# Minibinder mutations against a DUF924 domain-containing protein

The target was a DUF924 domain-containing protein from Pseudomonadota, possibly a single domain of it.

Target sequence: MFSVMPLVHAEGPGHRERLERVVALAERIAREVPEPLRPLHEFSAGQARGHLDVITRFGRFPHRNPILGRASTPEEEAYLAKGDFVHQRRMP

Starting binder sequence: SKKSKLSKEEIFEIIETLLLLFAAFGAKGEDIERYLKLAAKEFDLSKEDYELLQKSAKEALKIYKNQ

Here is the predicted structure of the unmutated complex.
């Protein structure tokens, strides 16, 4: 079990790098699993990549701004208004 | 690619990594159990191994329950 998984949501220094390592592992495993399991593993790798993209773009998860009591930037407001969030997608 | 038999350690690494990814990125216990049943069939897991992985899944969900 790799040591960075508990920290995949920990915003701040090193967050993007930890997600990059998680994405690399998840994508490697998706290539290695038997075909019947591959769609679920590909979905999970895509979830990891989607979360990485949000952190790369904003440095934080904008959907958490209201819960954390922090103001959203105009770019984050546009993102939130679209409503297509990776964290809300369902496993197939 | 190889079609060689995976070791028990490799199988557990694959399954436990996915369990942590599911827990971290919002999968529900029902989805995790569905995956475990599919993996148990695909890898021909013993009842003992299946139950150990169910325990691992519960631990993973505890780690991320408020994320």
């Amino acid at each position: 079990m790799f040591s960075v998984m508990p920290l995949v949501h920990a915003e701040g220094p090193g967050h993007r790098e930890r997600l990059e390592r998680v994405v690399a592992l998840a994508e490697r495993i998706a290539r290695e699993v038997p075909e019947p399991l591959r769609p679920l593993h590909e979905f999970s790798a895509g979830q990891a990549r989607g979360h990485l993209d949000v952190i790369t773009r904003f440095g934080r998860f904008p959907h958490r701004n209201p819960i954390l009591g922090r103001a959203s930037t105009p770019e984050e407001e546009a993102y939130l208004a679209k409503g297509d969030f990776v964290h809300q997608r369902r496993m197939p | 690619s190889k079609k060689s038999k995976l070791s028990k350690e490799e199988i557990f690494e694959i399954i436990e990594t996915l369990l942590l990814l599911f827990a971290a990125f919002g999968a529900k216990g029902e989805d995790i159990e569905r995956y475990l049943k599919l993996a148990a069939k695909e890898f021909d897991l013993s009842k003992e191994d299946y139950e150990l992985l169910q325990k691992s899944a519960k631990e993973a969900l505890k780690i991320y329950k408020n994320q």

All structures and effects on binding were computed rather than measured, and may be mistaken.

## Trial 1: tyrosine in place of Glu13, leucine in place of Glu42

Two binder glutamates were replaced. Glu13, on helix 1, had grazed target Arg28, while Glu42, on helix 2, had rested against target Pro36 and Leu37. Predicted affinity decreased sharply, and the starting design remained the running best. The variant could not be placed reliably on the target, so no contacts explained the loss.

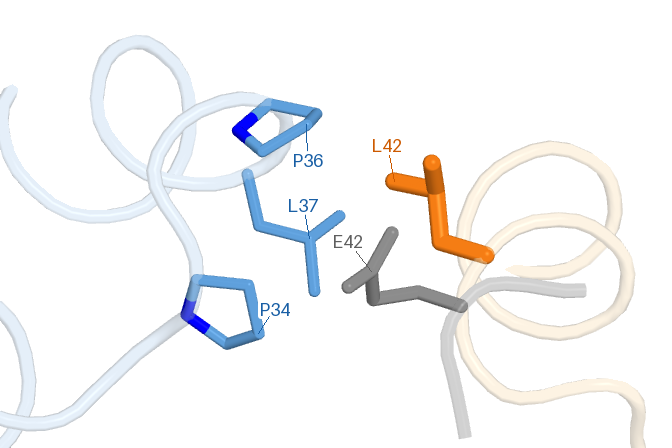
Leucine (orange) in place of Glu42 (gray), with target Pro34, Pro36 and Leu37 (blue). Each close-up shows one of several predicted models, with close polar atoms joined by dashes; the description keeps to bonds found in a majority of the models.

## Trial 2: isoleucine in place of Leu20, leucine in place of Tyr64

Binder Leu20, on helix 1, had touched target Met1 and Met5. Tyr64, on binder helix 3, had covered target Met5, Pro6 and His9 and hydrogen-bonded to the Met5 backbone. The pair was predicted to diminish binding greatly and was dropped. No dependable binding arrangement emerged. Losing the tyrosine's ring and hydroxyl may have mattered, but neither mutation was tested alone.

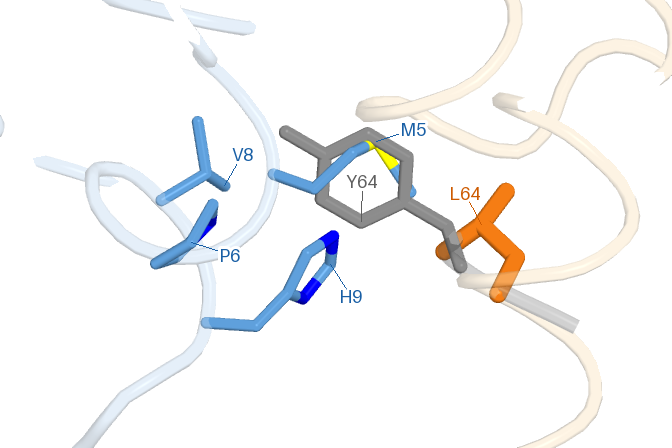
Leucine in place of Tyr64, with target Met5, Pro6, Val8 and His9.

## Trial 3: arginine in place of Glu10

This mutation reversed the charge of Glu10, on binder helix 1, which had made no lasting target contact. Predicted affinity increased, and the variant became the running best. Arg10 formed a salt bridge with target Glu32, which probably outweighed repulsion from nearby target Arg28. Binder Thr17 also gained contact with target Phe2.

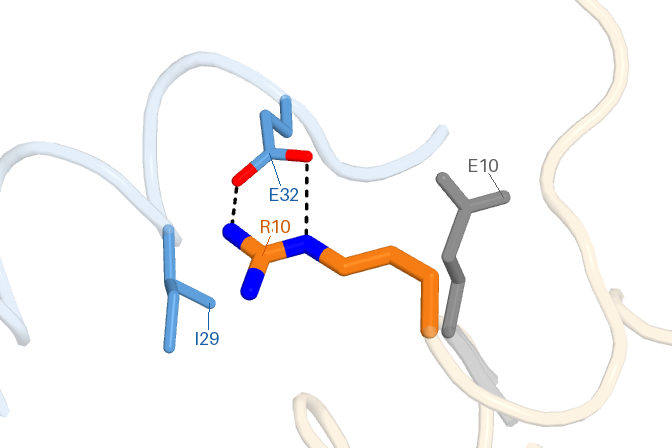
Arginine in place of Glu10, with target Ile29 and Glu32.

## Trial 4: glutamate in place of Arg10, phenylalanine in place of Leu20, lysine in place of Glu59

Binder Arg10 had paired with target Glu32, and binder Leu20 had touched target Met5. Glu59, on binder helix 3, had no regular partner. The modelled interface deteriorated severely, and all three mutations were discarded. The binder's placement became uncertain. Giving up the salt bridge plausibly contributed, though the other mutations may have too.

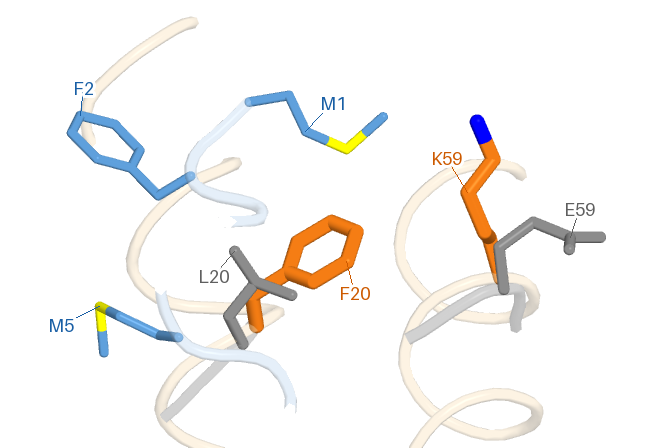
Phenylalanine in place of Leu20 and lysine in place of Glu59, with target Met1, Phe2 and Met5.

## Trial 5: aspartate in place of Glu13

Binder Glu13, which had only brushed target Phe2, was shortened by one carbon. Predicted affinity was essentially unchanged, so glutamate stayed. Asp13 made no persistent contact, suggesting that the glancing touch had been worth little.

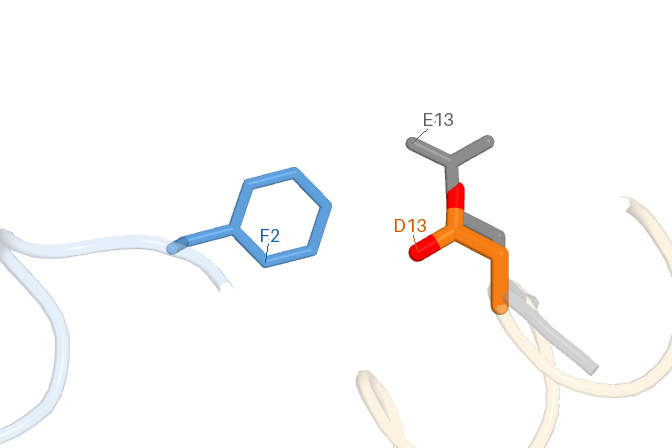
Aspartate in place of Glu13, with target Phe2.

## Trial 6: histidine in place of Lys3

Lys3, in the binder's opening loop, had skimmed target Glu32, Val33 and Pro34. Histidine was predicted to leave binding about the same and was not adopted. It did not settle against the target, consistent with a peripheral position.

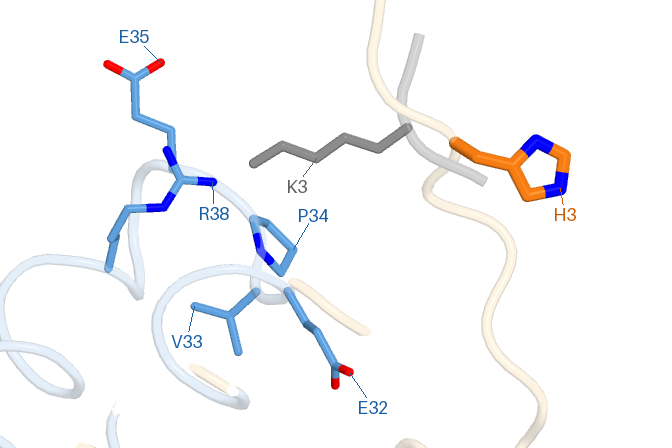
Histidine in place of Lys3, with target Glu32, Val33 and Pro34.

## Trial 7: leucine in place of Phe25

The ring of Phe25, on binder helix 1, had lain against target Gln47, Ala48 and His51. With leucine, predicted affinity decreased, and phenylalanine was retained. Leu25 still reached target Gln47 and His51 but not Ala48, and other binder residues lost contacts with target Phe2, Met5 and Pro6. The smaller side chain probably filled this site less completely.

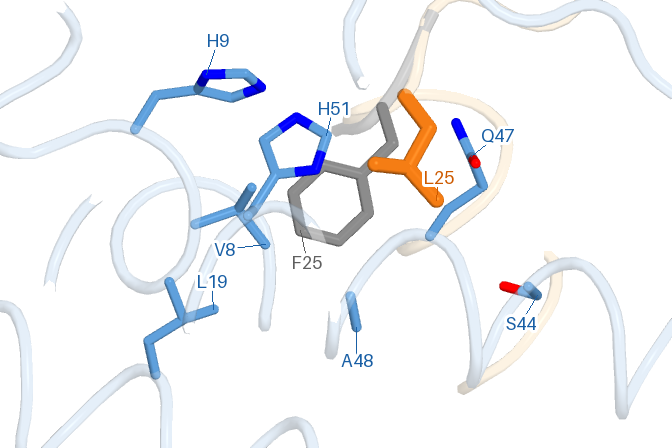
Leucine in place of Phe25, with target Gln47, Ala48 and His51.

## Trial 8: leucine in place of Phe22

The ring of Phe22, on binder helix 1, had leaned on target Met91. Leucine was predicted to boost binding and entered the running best. It kept that contact and added target Phe43, although binder Leu21 lost touch with target Ser44. A smaller, branched hydrophobic group may have fitted this spot more easily than a rigid ring.

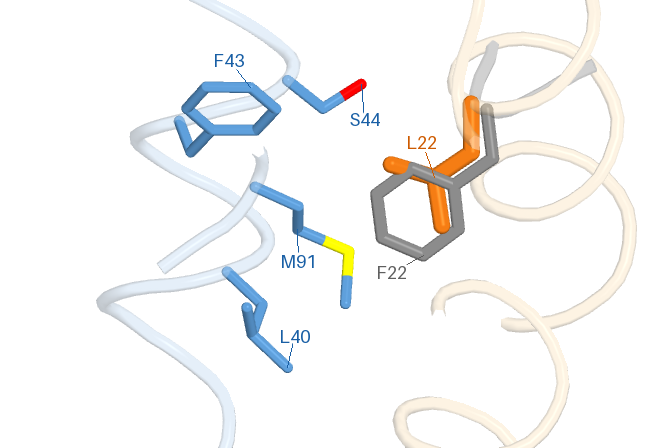
Leucine in place of Phe22, with target Leu40, Phe43, Ser44 and Met91.

## Trial 9: proline in place of Leu22

Proline replaced the binder's new leucine, which had contacted target Phe43 and Met91. The modelled interface deteriorated greatly, so leucine stayed. Pro22 made only faint contact with target Ser44 and Met91. Proline has little reach and lacks a backbone amide hydrogen, so it probably both removed packing and disturbed helix 1.

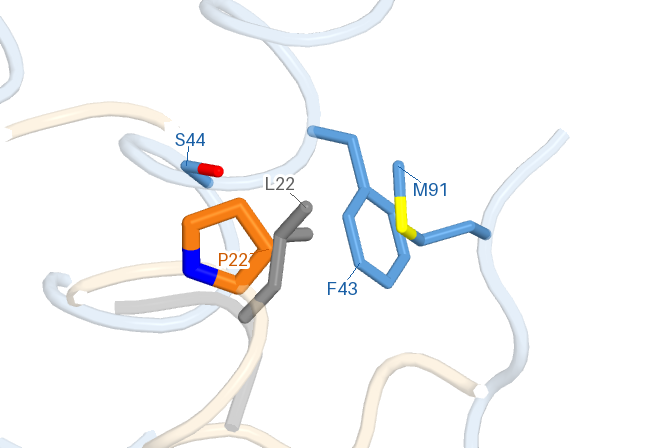
Proline in place of Leu22, with target Phe43, Ser44 and Met91.

## Trial 10: asparagine in place of Tyr35

Tyr35, on binder helix 2, had pressed against target Leu40 and His41 and hydrogen-bonded to the histidine. Predicted affinity decreased steeply, and the mutation was discarded. Asn35 still touched target Leu40 but lost both interactions with His41. Although polar, asparagine was probably too short to stand in for tyrosine.

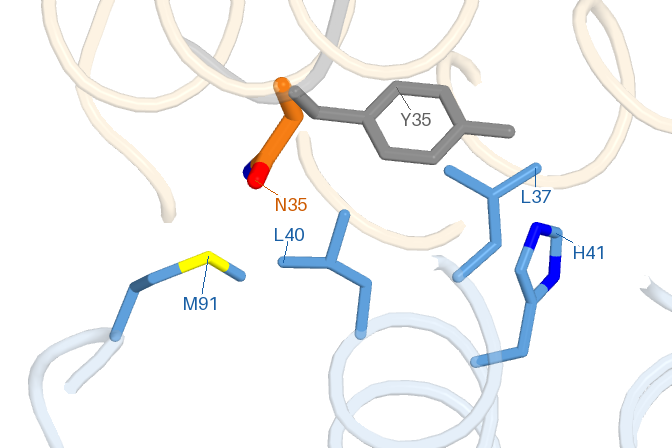
Asparagine in place of Tyr35, with target Leu37, Leu40, His41 and Met91.

## Trial 11: aspartate in place of Glu13, isoleucine in place of Leu21, arginine in place of Phe43

In the running best, Glu13 had touched target Phe2, and Leu21, on helix 1, had met target Met5 and Ala26. Binder Phe43, on helix 2, had covered target Pro34 and Leu37. Together the mutations were predicted to diminish binding greatly, and none was kept. Asp13 lost its contact, Ile21 met target Val22, Ala26 and Ser44, and Arg43 retained only target Pro34. Aspartate alone had been neutral earlier, so the likelier causes were altered branching at position 21 or a charge on the hydrophobic patch.

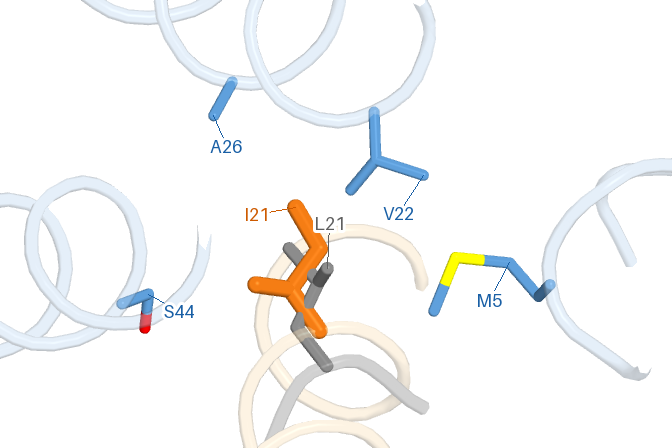
Isoleucine in place of Leu21, with target Met5, Val22, Ala26 and Ser44.

## Trial 12: proline in place of Lys28

Lys28, in the loop after binder helix 1, had no consistent target contact. Predicted affinity held level, and the running best stood. Pro28 grazed target Arg90, and binder Arg34 gained a hydrogen bond to the backbone of target Met91. The loop presumably accommodated proline more readily than the helix had.

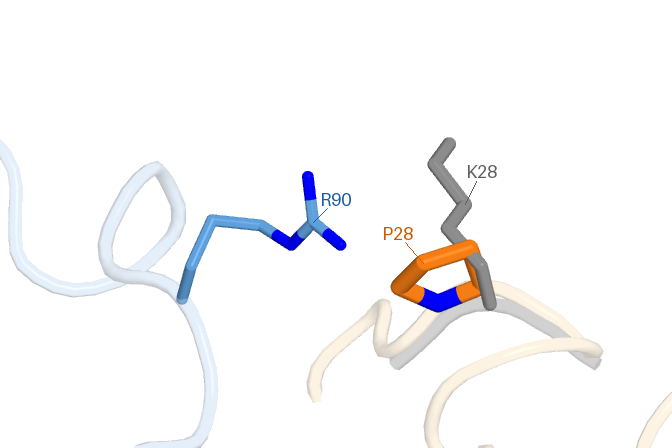
Proline in place of Lys28, with target Arg90.

## Trial 13: arginine in place of Ile14

Ile14, on binder helix 1, had made a hydrophobic contact with target Ile29. A large decrease in predicted affinity followed, and isoleucine was retained. Arg14 still touched Ile29 and formed a salt bridge with target Glu32, but sat near target Arg28. Contacts with target Phe43 and Leu37 were lost elsewhere. The bridge apparently could not compensate for putting a charge at a packing position.

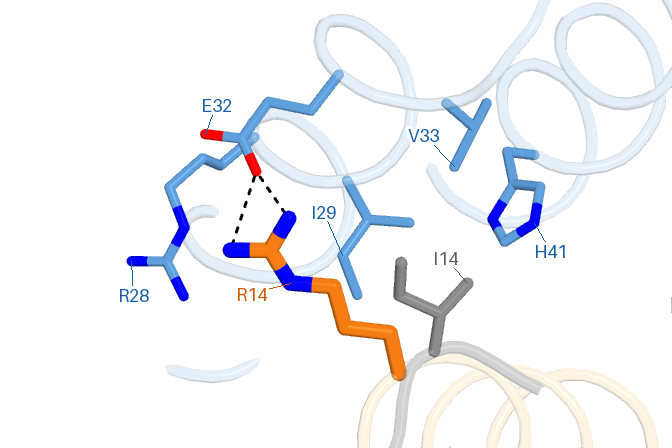
Arginine in place of Ile14, with target Arg28, Ile29 and Glu32.

## Trial 14: lysine in place of Asp31, isoleucine in place of Glu42

On binder helix 2, Asp31 had touched target Met91, and Glu42 had touched target Pro36 and Leu37. The modelled interface deteriorated, and the pair was dropped. Both replacements kept those contacts, and Ile42 added target Pro34, but binder Leu21 and Leu22 lost some of their previous packing. The local contacts did not explain the decline.

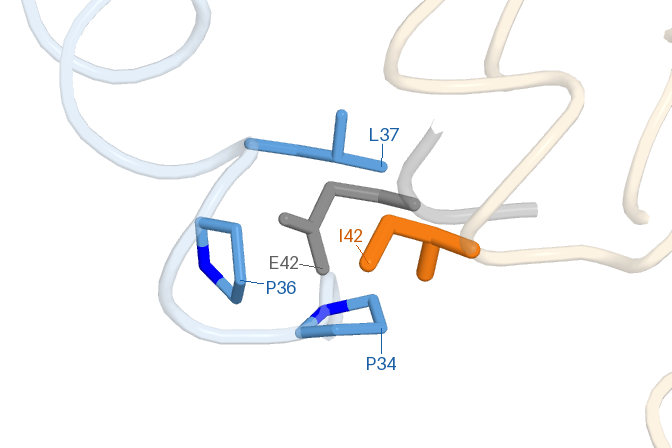
Isoleucine in place of Glu42, with target Pro34, Pro36 and Leu37.

## Trial 15: glutamine in place of Leu18, tyrosine in place of Leu20

On binder helix 1, Leu18 had rested on target His41, and Leu20 on target Phe2 and Met5. Predicted affinity increased, and both mutations were carried forward. Gln18 kept the His41 contact and added hydrogen bonds to target Ser44 and the backbone of target Leu40, while Tyr20 kept leucine's partners. Satisfying those polar groups was a plausible reason, although neither mutation was isolated.

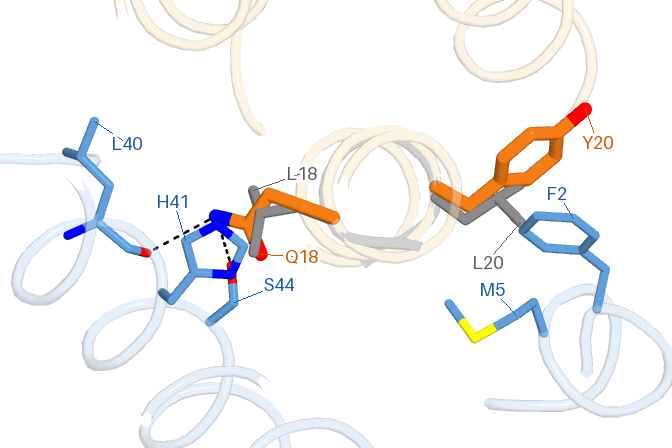
Glutamine in place of Leu18 and tyrosine in place of Leu20, with target Phe2, Met5, Leu40, His41 and Ser44.

## Trial 16: lysine in place of Ala39, valine in place of Phe43, tryptophan in place of Gln67

On binder helix 2, Ala39 had touched target Leu37, and Phe43 had covered target Pro34 and Leu37. The binder's terminal Gln67 had met target His9. The combination was predicted to diminish binding severely and was discarded. Lys39 kept its contact, Val43 had no stable partner, and Trp67 spread across target His9, His51, Phe61, His63, Arg64 and His87. However, the binder shifted, losing its Arg10 salt bridge and its Ile14 contact with target Ile29. The tryptophan's many contacts apparently did not offset these losses.

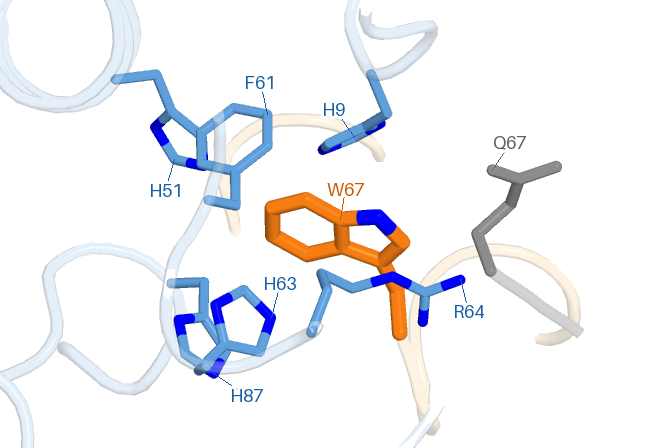
Tryptophan in place of Gln67, with target His9, His51, Phe61, His63, Arg64 and His87.

## Trial 17: valine in place of Glu42, lysine in place of Leu52, glutamate in place of Ile63

Binder Glu42 had lain against target Pro36 and Leu37, while Leu52 and Ile63, on binder helix 3, had no sustained target contact. The modelled interface improved, and all three mutations joined the running best. Val42 covered target Pro34, Pro36 and Leu37, Glu63 hydrogen-bonded to target Ser3 and touched target Met5, and Lys52 found no partner. Either new set of contacts could have helped. Isoleucine at position 42 had made the same contacts in a discarded pair, so that packing alone did not ensure a gain.

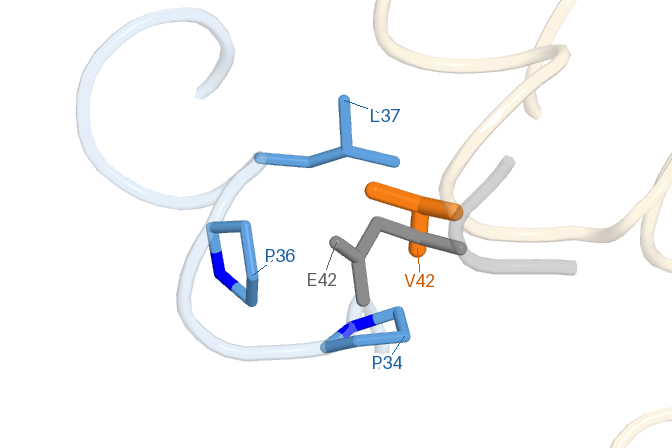
Valine in place of Glu42, with target Pro34, Pro36 and Leu37.

## Trial 18: methionine in place of Leu21

Binder Leu21 had sat against target Val4 and Ala26. Predicted affinity scarcely moved, and leucine stayed. Met21 touched the same residues, suggesting that a flexible hydrophobic side chain of similar size served equally well.

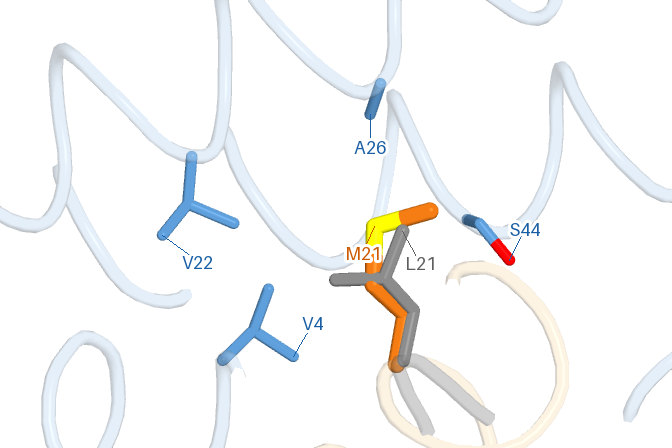
Methionine in place of Leu21, with target Val4, Val22, Ala26 and Ser44.

## The final design and its mutations

The overall best came from trial 17: SKKSKLSKERIFEIIETQLYLLAAFGAKGEDIERYLKLAAKVFDLSKEDYEKLQKSAKEALKEYKNQ

It carried Arg10, Gln18, Tyr20, Leu22, Val42, Lys52 and Glu63. Its interface was modelled with confidence, and predicted affinity had increased greatly over the start.

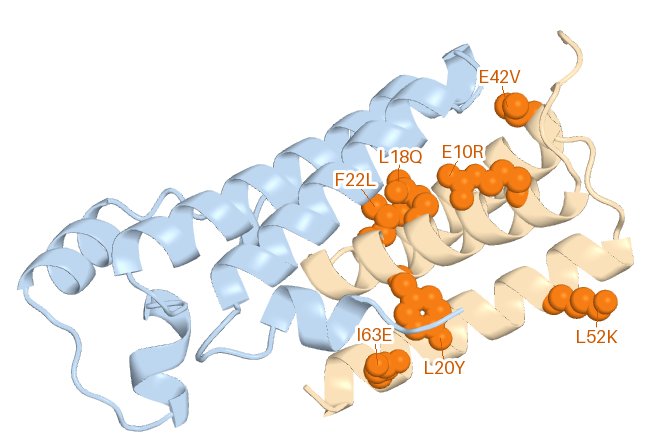
The final complex, with the target pale blue, the binder pale orange and side chains differing from the start as orange spheres.

## What the predictions favored

Helices 1 and 2 carried most of the binder's interface. On helix 1, the predictions favored hydrophobic side chains sized to their sites: isoleucine at 14 against target Ile29, leucine or methionine at 21 against target Val4 and Ala26, leucine at 22 against target Phe43 and Met91, and phenylalanine at 25 against target Gln47, Ala48 and His51. On helix 2, they favored tyrosine at 35, long enough to hydrogen-bond to target His41. Near the interface's edge, they favored arginine at 10 opposite target Glu32.

Other preferences rested on combined mutations and were less certain. These were glutamine at 18 for target Ser44 and the Leu40 backbone, tyrosine at 20 and glutamate at 63 near the target's N-terminus, and valine at 42 with phenylalanine at 43 over the patch around target Pro34 and Leu37.

The predictions argued against proline at helical position 22, arginine at packing position 14, and smaller side chains at 25 or 35. They also disfavored gaining new contacts at the expense of the established interface.